Researcher: The site features a target leucine near the end of a strand, beside a short loop. The target is bacterial S-ribosylhomocysteine lyase: MEKIASFTVNHLDLKTGIYVSRKDRLGPITLTTFDLRFTKPNTEPVMVTAGIHSIEHLGATFLRNHPKWKDNVIYFGPMGCRTGFYLILAGDLTSSDIIGLLCELADYVLGYEGEIPGYSPRDCGNYLDNNLDMAKYYMRKYKSEVLDNPTEDRLNYPQ

The starting minibinder is: QDFEELAELALSIVERILDDQGIEDEEAKEELQQRFYQIVERASESVSLEEFRRHLEKALRNQ

In silico complex, binder last:
Amino acid sequence: MEKIASFTVNHLDLKTGIYVSRKDRLGPITLTTFDLRFTKPNTEPVMVTAGIHSIEHLGATFLRNHPKWKDNVIYFGPMGCRTGFYLILAGDLTSSDIIGLLCELADYVLGYEGEIPGYSPRDCGNYLDNNLDMAKYYMRKYKSEVLDNPTEDRLNYPQ
Amino acid sequence: QDFEELAELALSIVERILDDQGIEDEEAKEELQQRFYQIVERASESVSLEEFRRHLEKALRNQ
Repeated sequence: MEKIASFTVNHLDLKTGIYVSRKDRLGPITLTTFDLRFTKPNTEPVMVTAGIHSIEHLGATFLRNHPKWKDNVIYFGPMGCRTGFYLILAGDLTSSDIIGLLCELADYVLGYEGEIPGYSPRDCGNYLDNNLDMAKYYMRKYKSEVLDNPTEDRLNYPQ
Repeated sequence: QDFEELAELALSIVERILDDQGIEDEEAKEELQQRFYQIVERASESVSLEEFRRHLEKALRNQ
């Protein structure tokens, strides 16, 4: 259990970005865990839960139906601190490898209309906790700050 | 060397990785169990099941 003690992320300088949080090897399987940082920790307000929840459901639907990536998705979901999402993929990947995928996700969310998938009393424990407009706001912010111009300090953790 | 046993071993290691990352989403873990067999099956095409098992047992002891 050295992940916290050995590699303390500098949250004071952390920008929005696409970061590799960890890699794990299970023989021929490598898992790459991405930190998809949507808000600057401690500098910007955390995301509202309705927006987070809406991105979670749209993202899960998009990823599970993606023609190239669906069979490699291990996990997608929000961070407990409400500043971003974790994406875990099977593959030995870099942040640059998934910029295209994340651009497609952003387009999907920004173009989405109608009811968010999986929001019903049967399918979701808190089906009233969603907000498509906030989801689009957060995704638009992420696209403009990171995806449209993915500079090196948006793809690598600060030292 | 039963393929199902290999897949369950790999899944248990992945679930530990999720726990280490602070991911406690039980619905996501249940959903992964439904899909994970295919991931292990594809990976097993590149190595023998015996070699795959040795790697998993080492990974389990070292995590």

Modeller: That leucine is Leu26, initially touched by binder Ile13 and Leu56. All structures and binding effects here are computed, not measured.

Researcher: The first trial changes binder isoleucine 17 to proline, alanine 43 to histidine and valine 47 to tryptophan. Tighter, looser or the same?

Modeller: Predicted much looser. The original residues touch target Asp24, Pro28 and Ile29, but the variant cannot be placed reliably. Proline may disrupt the first helix, though any of the replacements could be responsible.

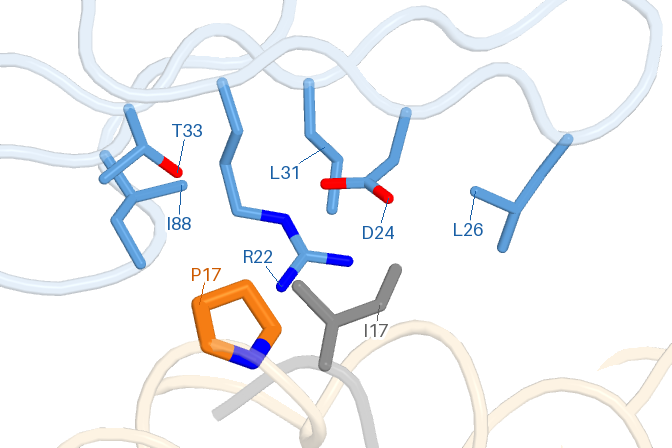
Isoleucine 17 to proline near target Asp24 and Leu31, overlaid on the earlier pose, with the old side chain gray, the new orange and target residues blue. The close-ups each come from a single predicted structure, whose polar contacts are dashed; a bond that most other predictions lack is treated as absent in the text.

Researcher: Would aspartate 20 to alanine bind more weakly or more strongly?

Modeller: Probably neither; the predictions are roughly equal. Both side chains only graze target Arg22, so the charge seems dispensable.

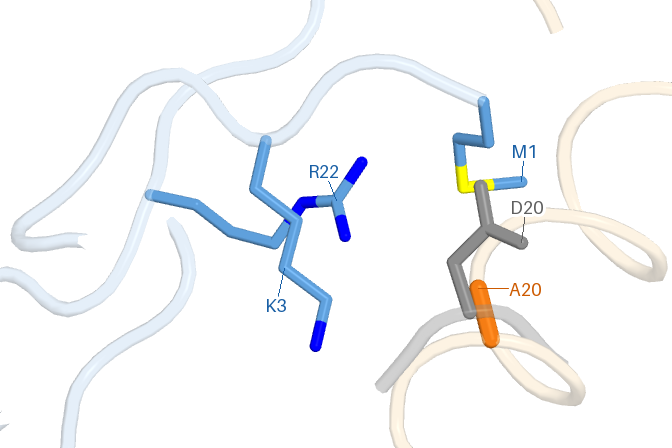
Aspartate 20 to alanine near target Arg22.

Researcher: Is binding impaired by alanine 43 to isoleucine?

Modeller: Yes, severely, as modelled. Both residues meet target Pro28 and Ile29, but binder Phe52 loses its contact with Ile29. A branched side chain may crowd the second helix here.

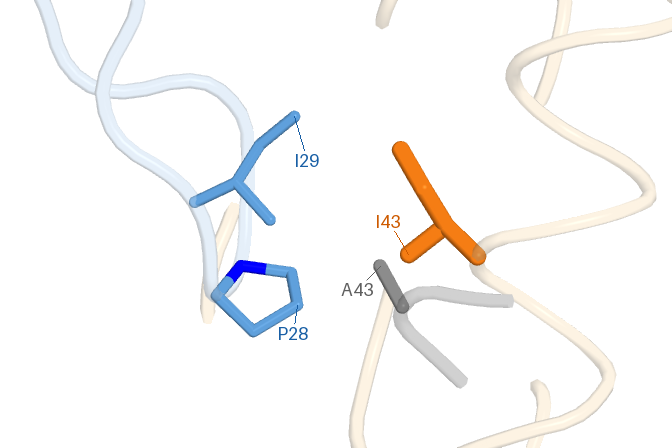
Alanine 43 to isoleucine beside target Pro28 and Ile29.

Researcher: Do glutamate 31 to aspartate, phenylalanine 36 to histidine and arginine 42 to leucine do anything together?

Modeller: Yes, they weaken predicted binding. Binder Asp31 keeps the salt bridge to target Arg64, but His36 loses a faint contact with target Ile74, and Leu42 cannot make arginine's hydrogen bond to the target's Asp71 backbone. Either loss could matter.

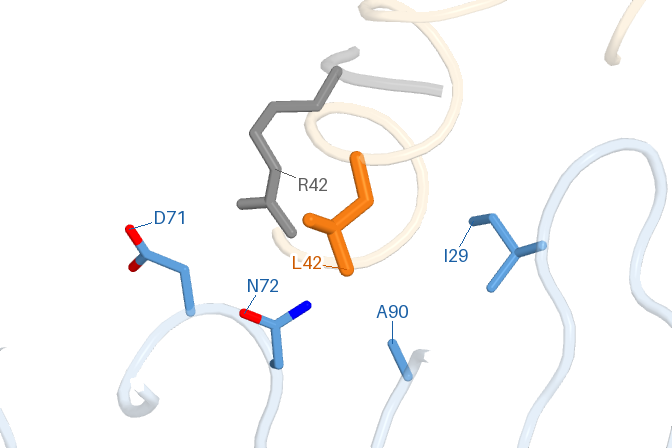
Arginine 42 to leucine near target Asp71 and Asn72.

Researcher: With glutamate 15 to arginine, glutamine 21 to leucine and leucine 32 to tyrosine, would binding remain the same?

Modeller: No, it is expected to increase, and this becomes the current lead. Binder Leu21 gives up a hydrogen bond to target Ser21 but still rests on Thr33 and Tyr86, a surface that may suit a nonpolar residue. Binder Tyr32 keeps the contact with target Ile74, and position 15 stays clear of the target. No single replacement can take the credit.

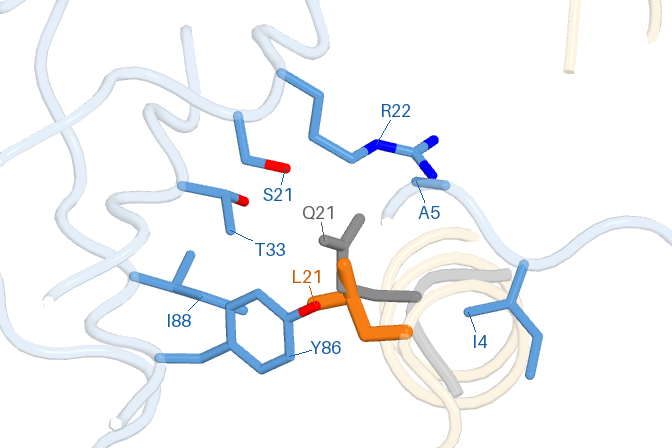
Glutamine 21 to leucine beside target Ser21, Thr33 and Tyr86.

Researcher: Is a variant with isoleucine 13 to tryptophan and aspartate 20 to alanine predicted to bind better?

Modeller: Yes, predicted better, and both are carried forward. Isoleucine touches just target Leu26, whereas the broad tryptophan ring also covers Asp24, Arg25 and Leu31. That may outweigh losing the salt bridge that binder Asp20 now makes to target Arg22, though tryptophan is not tested alone.

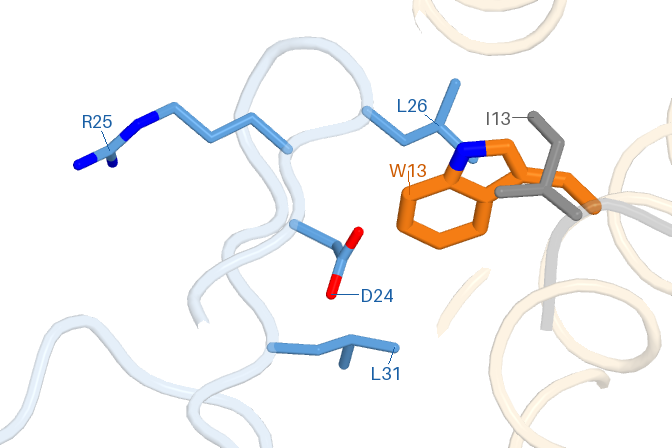
Isoleucine 13 to tryptophan beside target Asp24, Arg25, Leu26 and Leu31.

Researcher: What is the verdict on isoleucine 17 to leucine with alanine 59 to isoleucine?

Modeller: Far looser in the prediction. Position 17 shifts from target Asp24 to Arg22 and Ile88, while position 59, in the third helix, brings more bulk against target Leu26. Either could disturb the fit.

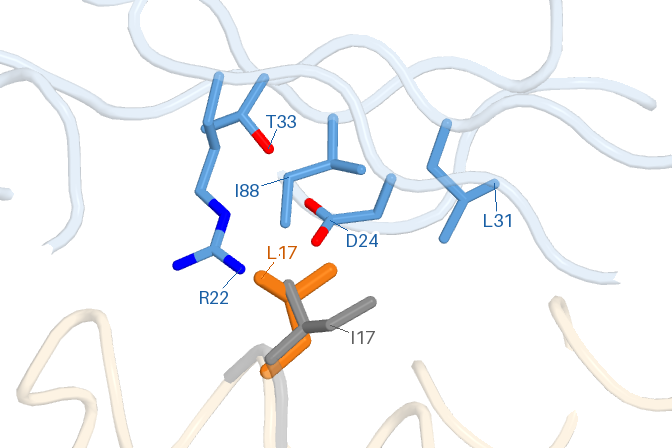
Isoleucine 17 to leucine among target Arg22, Asp24 and Ile88.

Researcher: Would phenylalanine 36 to tyrosine be weaker or stronger?

Modeller: Much weaker, most likely. In the current lead, phenylalanine nestles among target Leu26, Ile29, Leu31 and Ile74; tyrosine merely brushes Ile74. This hydrophobic patch probably offers its hydroxyl neither room nor a partner.

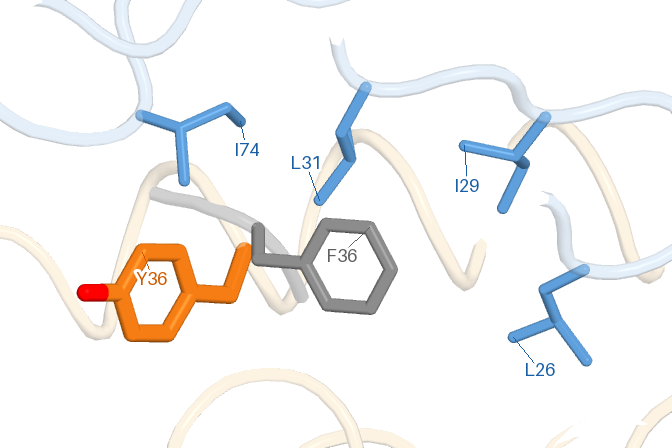
Phenylalanine 36 to tyrosine near target Leu26, Ile29, Leu31 and Ile74.

Researcher: Does alanine 59 to tyrosine impair binding?

Modeller: Yes, the predicted loss is large. Tyrosine still touches target Leu26, but binder Phe36 no longer does, and binder Trp13 leaves target Arg25. The ring seems to displace its neighbours.

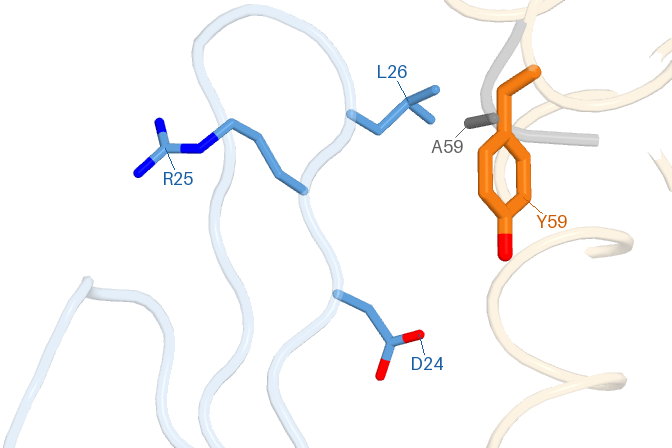
Alanine 59 to tyrosine beside target Leu26.

Researcher: Do leucine 21 to tryptophan and isoleucine 23 to phenylalanine have any effect?

Modeller: Yes, computed binding weakens. Position 21 trades target Ile88 for Arg22, while Phe23, in the binder's loop, adds target Tyr86 and Ile88 to its Tyr75 contact. Two large rings may compete for that surface.

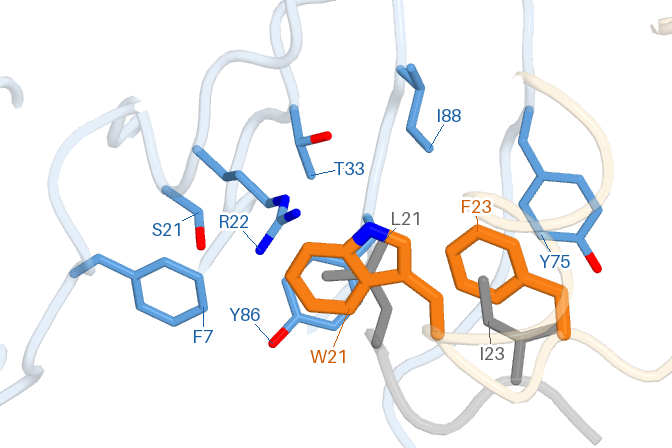
Leucine 21 to tryptophan and isoleucine 23 to phenylalanine near target Tyr75, Tyr86 and Ile88.

Researcher: If phenylalanine 36 to valine and histidine 55 to tyrosine were the only differences, would binding hold?

Modeller: No, it is predicted to decrease. Valine appears too short to reach the hydrophobic patch. Binder Tyr55 adds target Pro28 to histidine's Leu26 and Gly27 contacts, but its own effect is unclear.

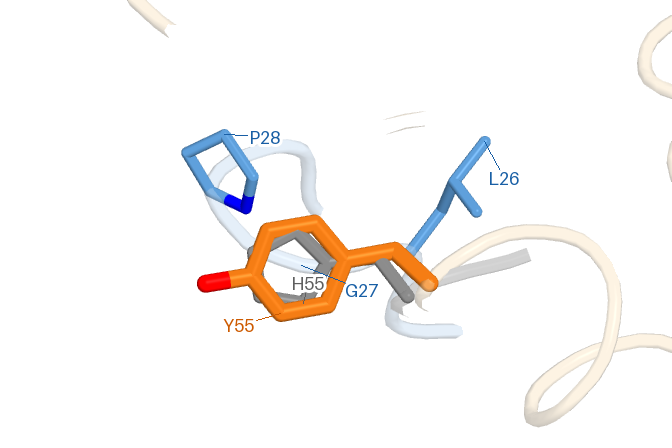
Histidine 55 to tyrosine beside target Leu26, Gly27 and Pro28.

Researcher: Do tyrosine 32 to aspartate, phenylalanine 36 to histidine and alanine 59 to lysine make a better binder?

Modeller: No, predicted far worse. In the current lead, Tyr32 lies against target Ile74 and Tyr75 and hydrogen-bonds to the Phe76 backbone. Binder Asp32 and His36 both lose touch with the target, plausibly being too polar and short, while Lys59 still meets target Leu26.

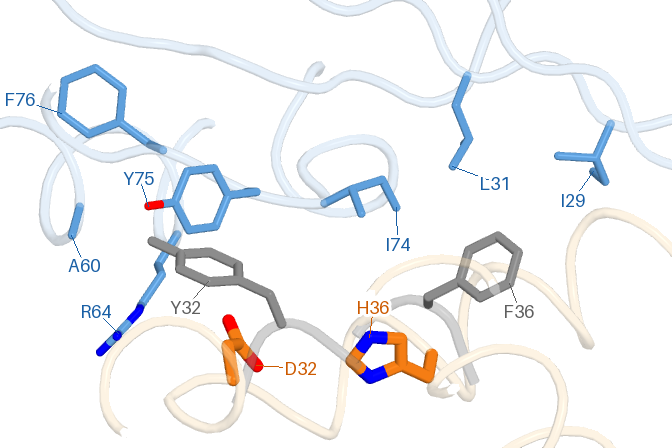
Tyrosine 32 to aspartate and phenylalanine 36 to histidine near target Ile74, Tyr75 and Phe76.

Researcher: Tryptophan 13 to phenylalanine with phenylalanine 36 to tyrosine: tighter, looser or unchanged?

Modeller: Modelled as much looser. The smaller ring at 13 loses target Arg25, and binder Tyr36 reaches only target Ile74. That tyrosine is already very costly alone, so this says little about position 13.

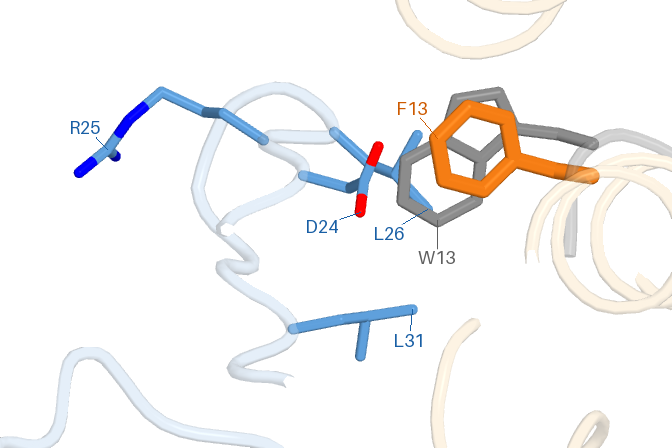
Tryptophan 13 to phenylalanine beside target Asp24, Arg25, Leu26 and Leu31.

Researcher: Would isoleucine 23 to phenylalanine alone be weaker or stronger?

Modeller: Roughly equal, by prediction. It keeps target Tyr75 and adds Gly77 and Tyr86, but binder Tyr32 loses its backbone hydrogen bond. The earlier paired loss therefore probably involves binder Trp21, alone or in combination.

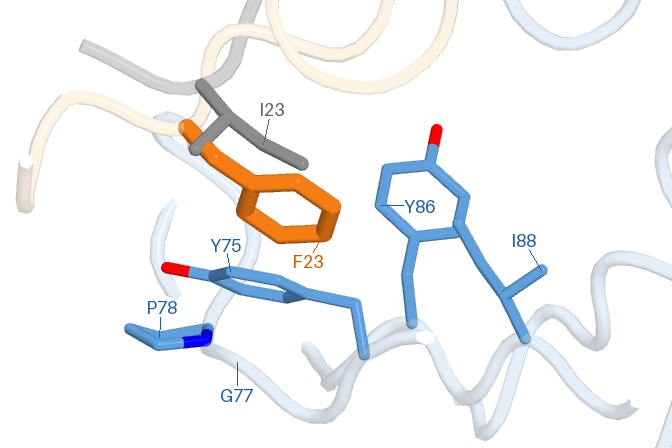
Isoleucine 23 to phenylalanine beside target Tyr75, Gly77 and Tyr86.

Researcher: Is binding impaired by phenylalanine 36 to alanine with histidine 55 to tyrosine?

Modeller: Yes, heavily, in the prediction. Binder Tyr55 again reaches target Pro28, while alanine leaves the hydrophobic patch unfilled. This fares worse than the valine pairing, suggesting that nonpolar bulk at 36 matters.

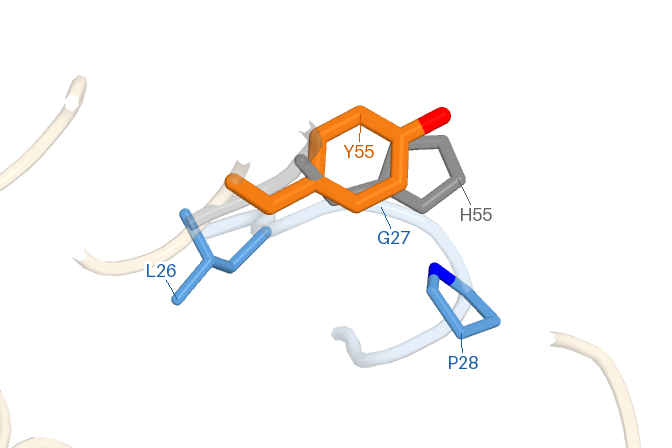
Histidine 55 to tyrosine near target Leu26, Gly27 and Pro28.

Researcher: Do leucine 6 to phenylalanine, tyrosine 32 to histidine and histidine 55 to tyrosine change anything?

Modeller: Yes, they greatly weaken expected binding. Position 6 stays off the interface, and binder His32 keeps target Ile74 but loses Tyr75 and the hydrogen bond. Binder Tyr55 gains target Pro28 while Phe36 and Ala59 lose target Leu26. The blame cannot be divided.

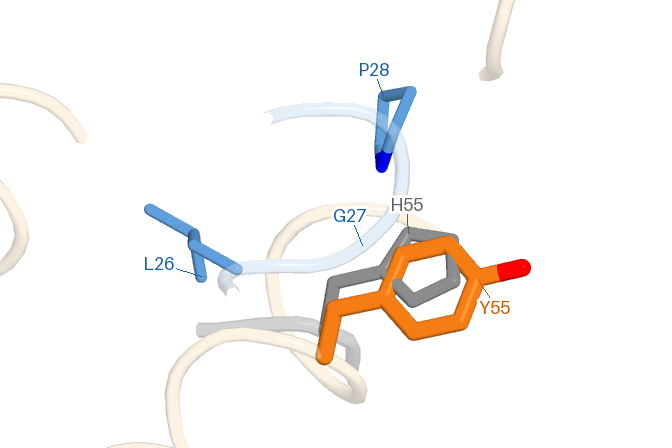
Histidine 55 to tyrosine alongside target Leu26, Gly27 and Pro28.

Researcher: With valine 40 to alanine and phenylalanine 52 to glutamine, would binding stay the same?

Modeller: No, it is predicted to fall sharply. Position 40 skims target Ile29 either way, and position 52 loses only a glancing contact with target Leu26. These contacts do not explain the drop; the binder's own core may suffer.

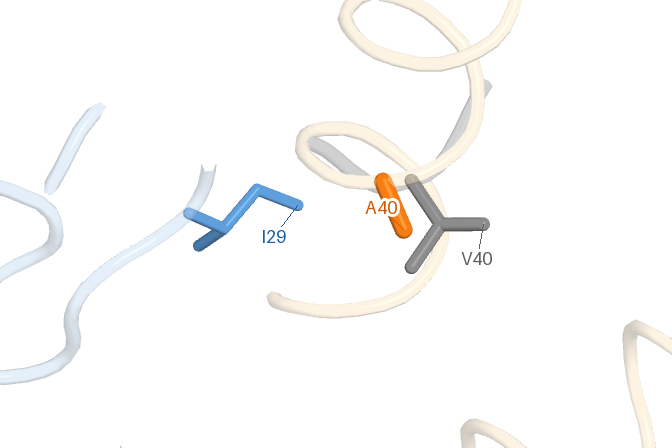
Valine 40 to alanine near target Ile29.

Researcher: Is the isoleucine 39 to leucine variant the better binder?

Modeller: Yes, predicted better, making it the current lead. This second-helix position keeps target Ile29 and swaps Ile74 for Ala90, although binder Phe36 loses target Leu26 and Ile29. Leucine's shape may fit better, and it generally favors helices more than isoleucine does.

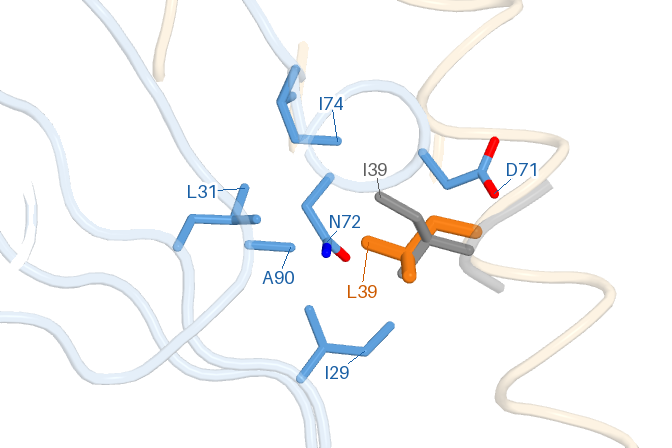
Isoleucine 39 to leucine among target Ile29, Ile74 and Ala90.

Researcher: And the verdict on isoleucine 23 to valine?

Modeller: The same, as computed, so isoleucine stays. Both rest on target Tyr75, which apparently does not need the extra carbon.

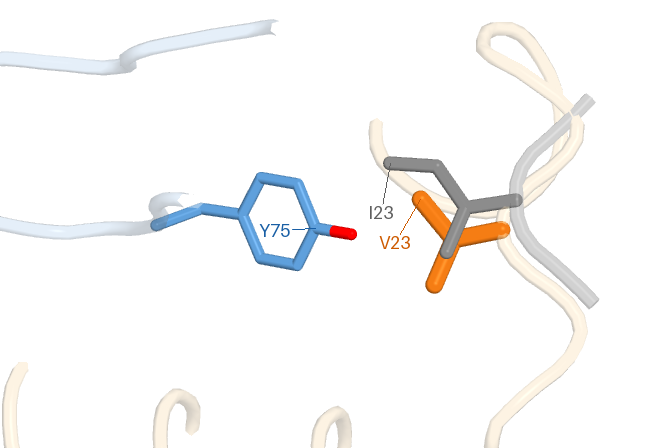
Isoleucine 23 to valine beside target Tyr75.

Researcher: Which design is best overall?

Modeller: The one carrying Trp13, Arg15, Ala20, Leu21, Tyr32 and Leu39. It is predicted to bind far better than the start, with a confidently modelled interface: QDFEELAELALSWVRRILDALGIEDEEAKEEYQQRFYQLVERASESVSLEEFRRHLEKALRNQ

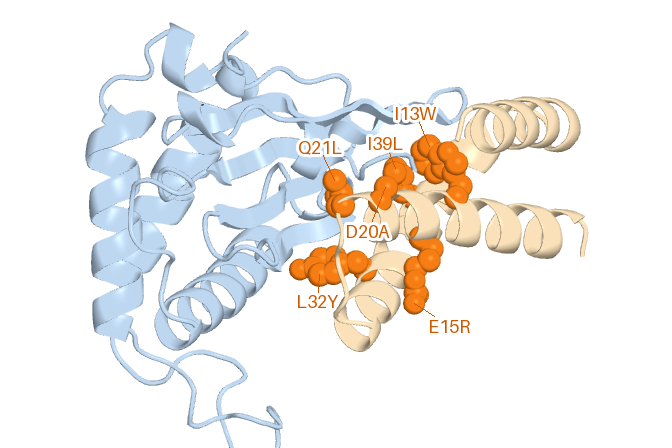
The final complex, with the target pale blue, the binder pale orange and side chains that differ from the start as orange spheres.

Researcher: What does this target want from a binder?

Modeller: The predictions favor closely fitted nonpolar side chains on its strands: Phe36 against target Leu31 and Ile74, and Leu39 against target Ile29 and Ala90. They also favor Trp13 over target Leu26, Leu21 on target Thr33 and Tyr86, and Tyr32 along target Ile74 to Phe76, though these three arrive with other replacements. The best design retains Glu31's salt bridge to target Arg64 and Arg42's hydrogen bond to the target's Asp71 backbone.

Binder position 23 tolerates several hydrophobic shapes. The predictions argue against enlarging binder Ala43 or Ala59, shrinking Phe36 or making it polar, and stripping hydrophobic bulk from Val40 and Phe52 together.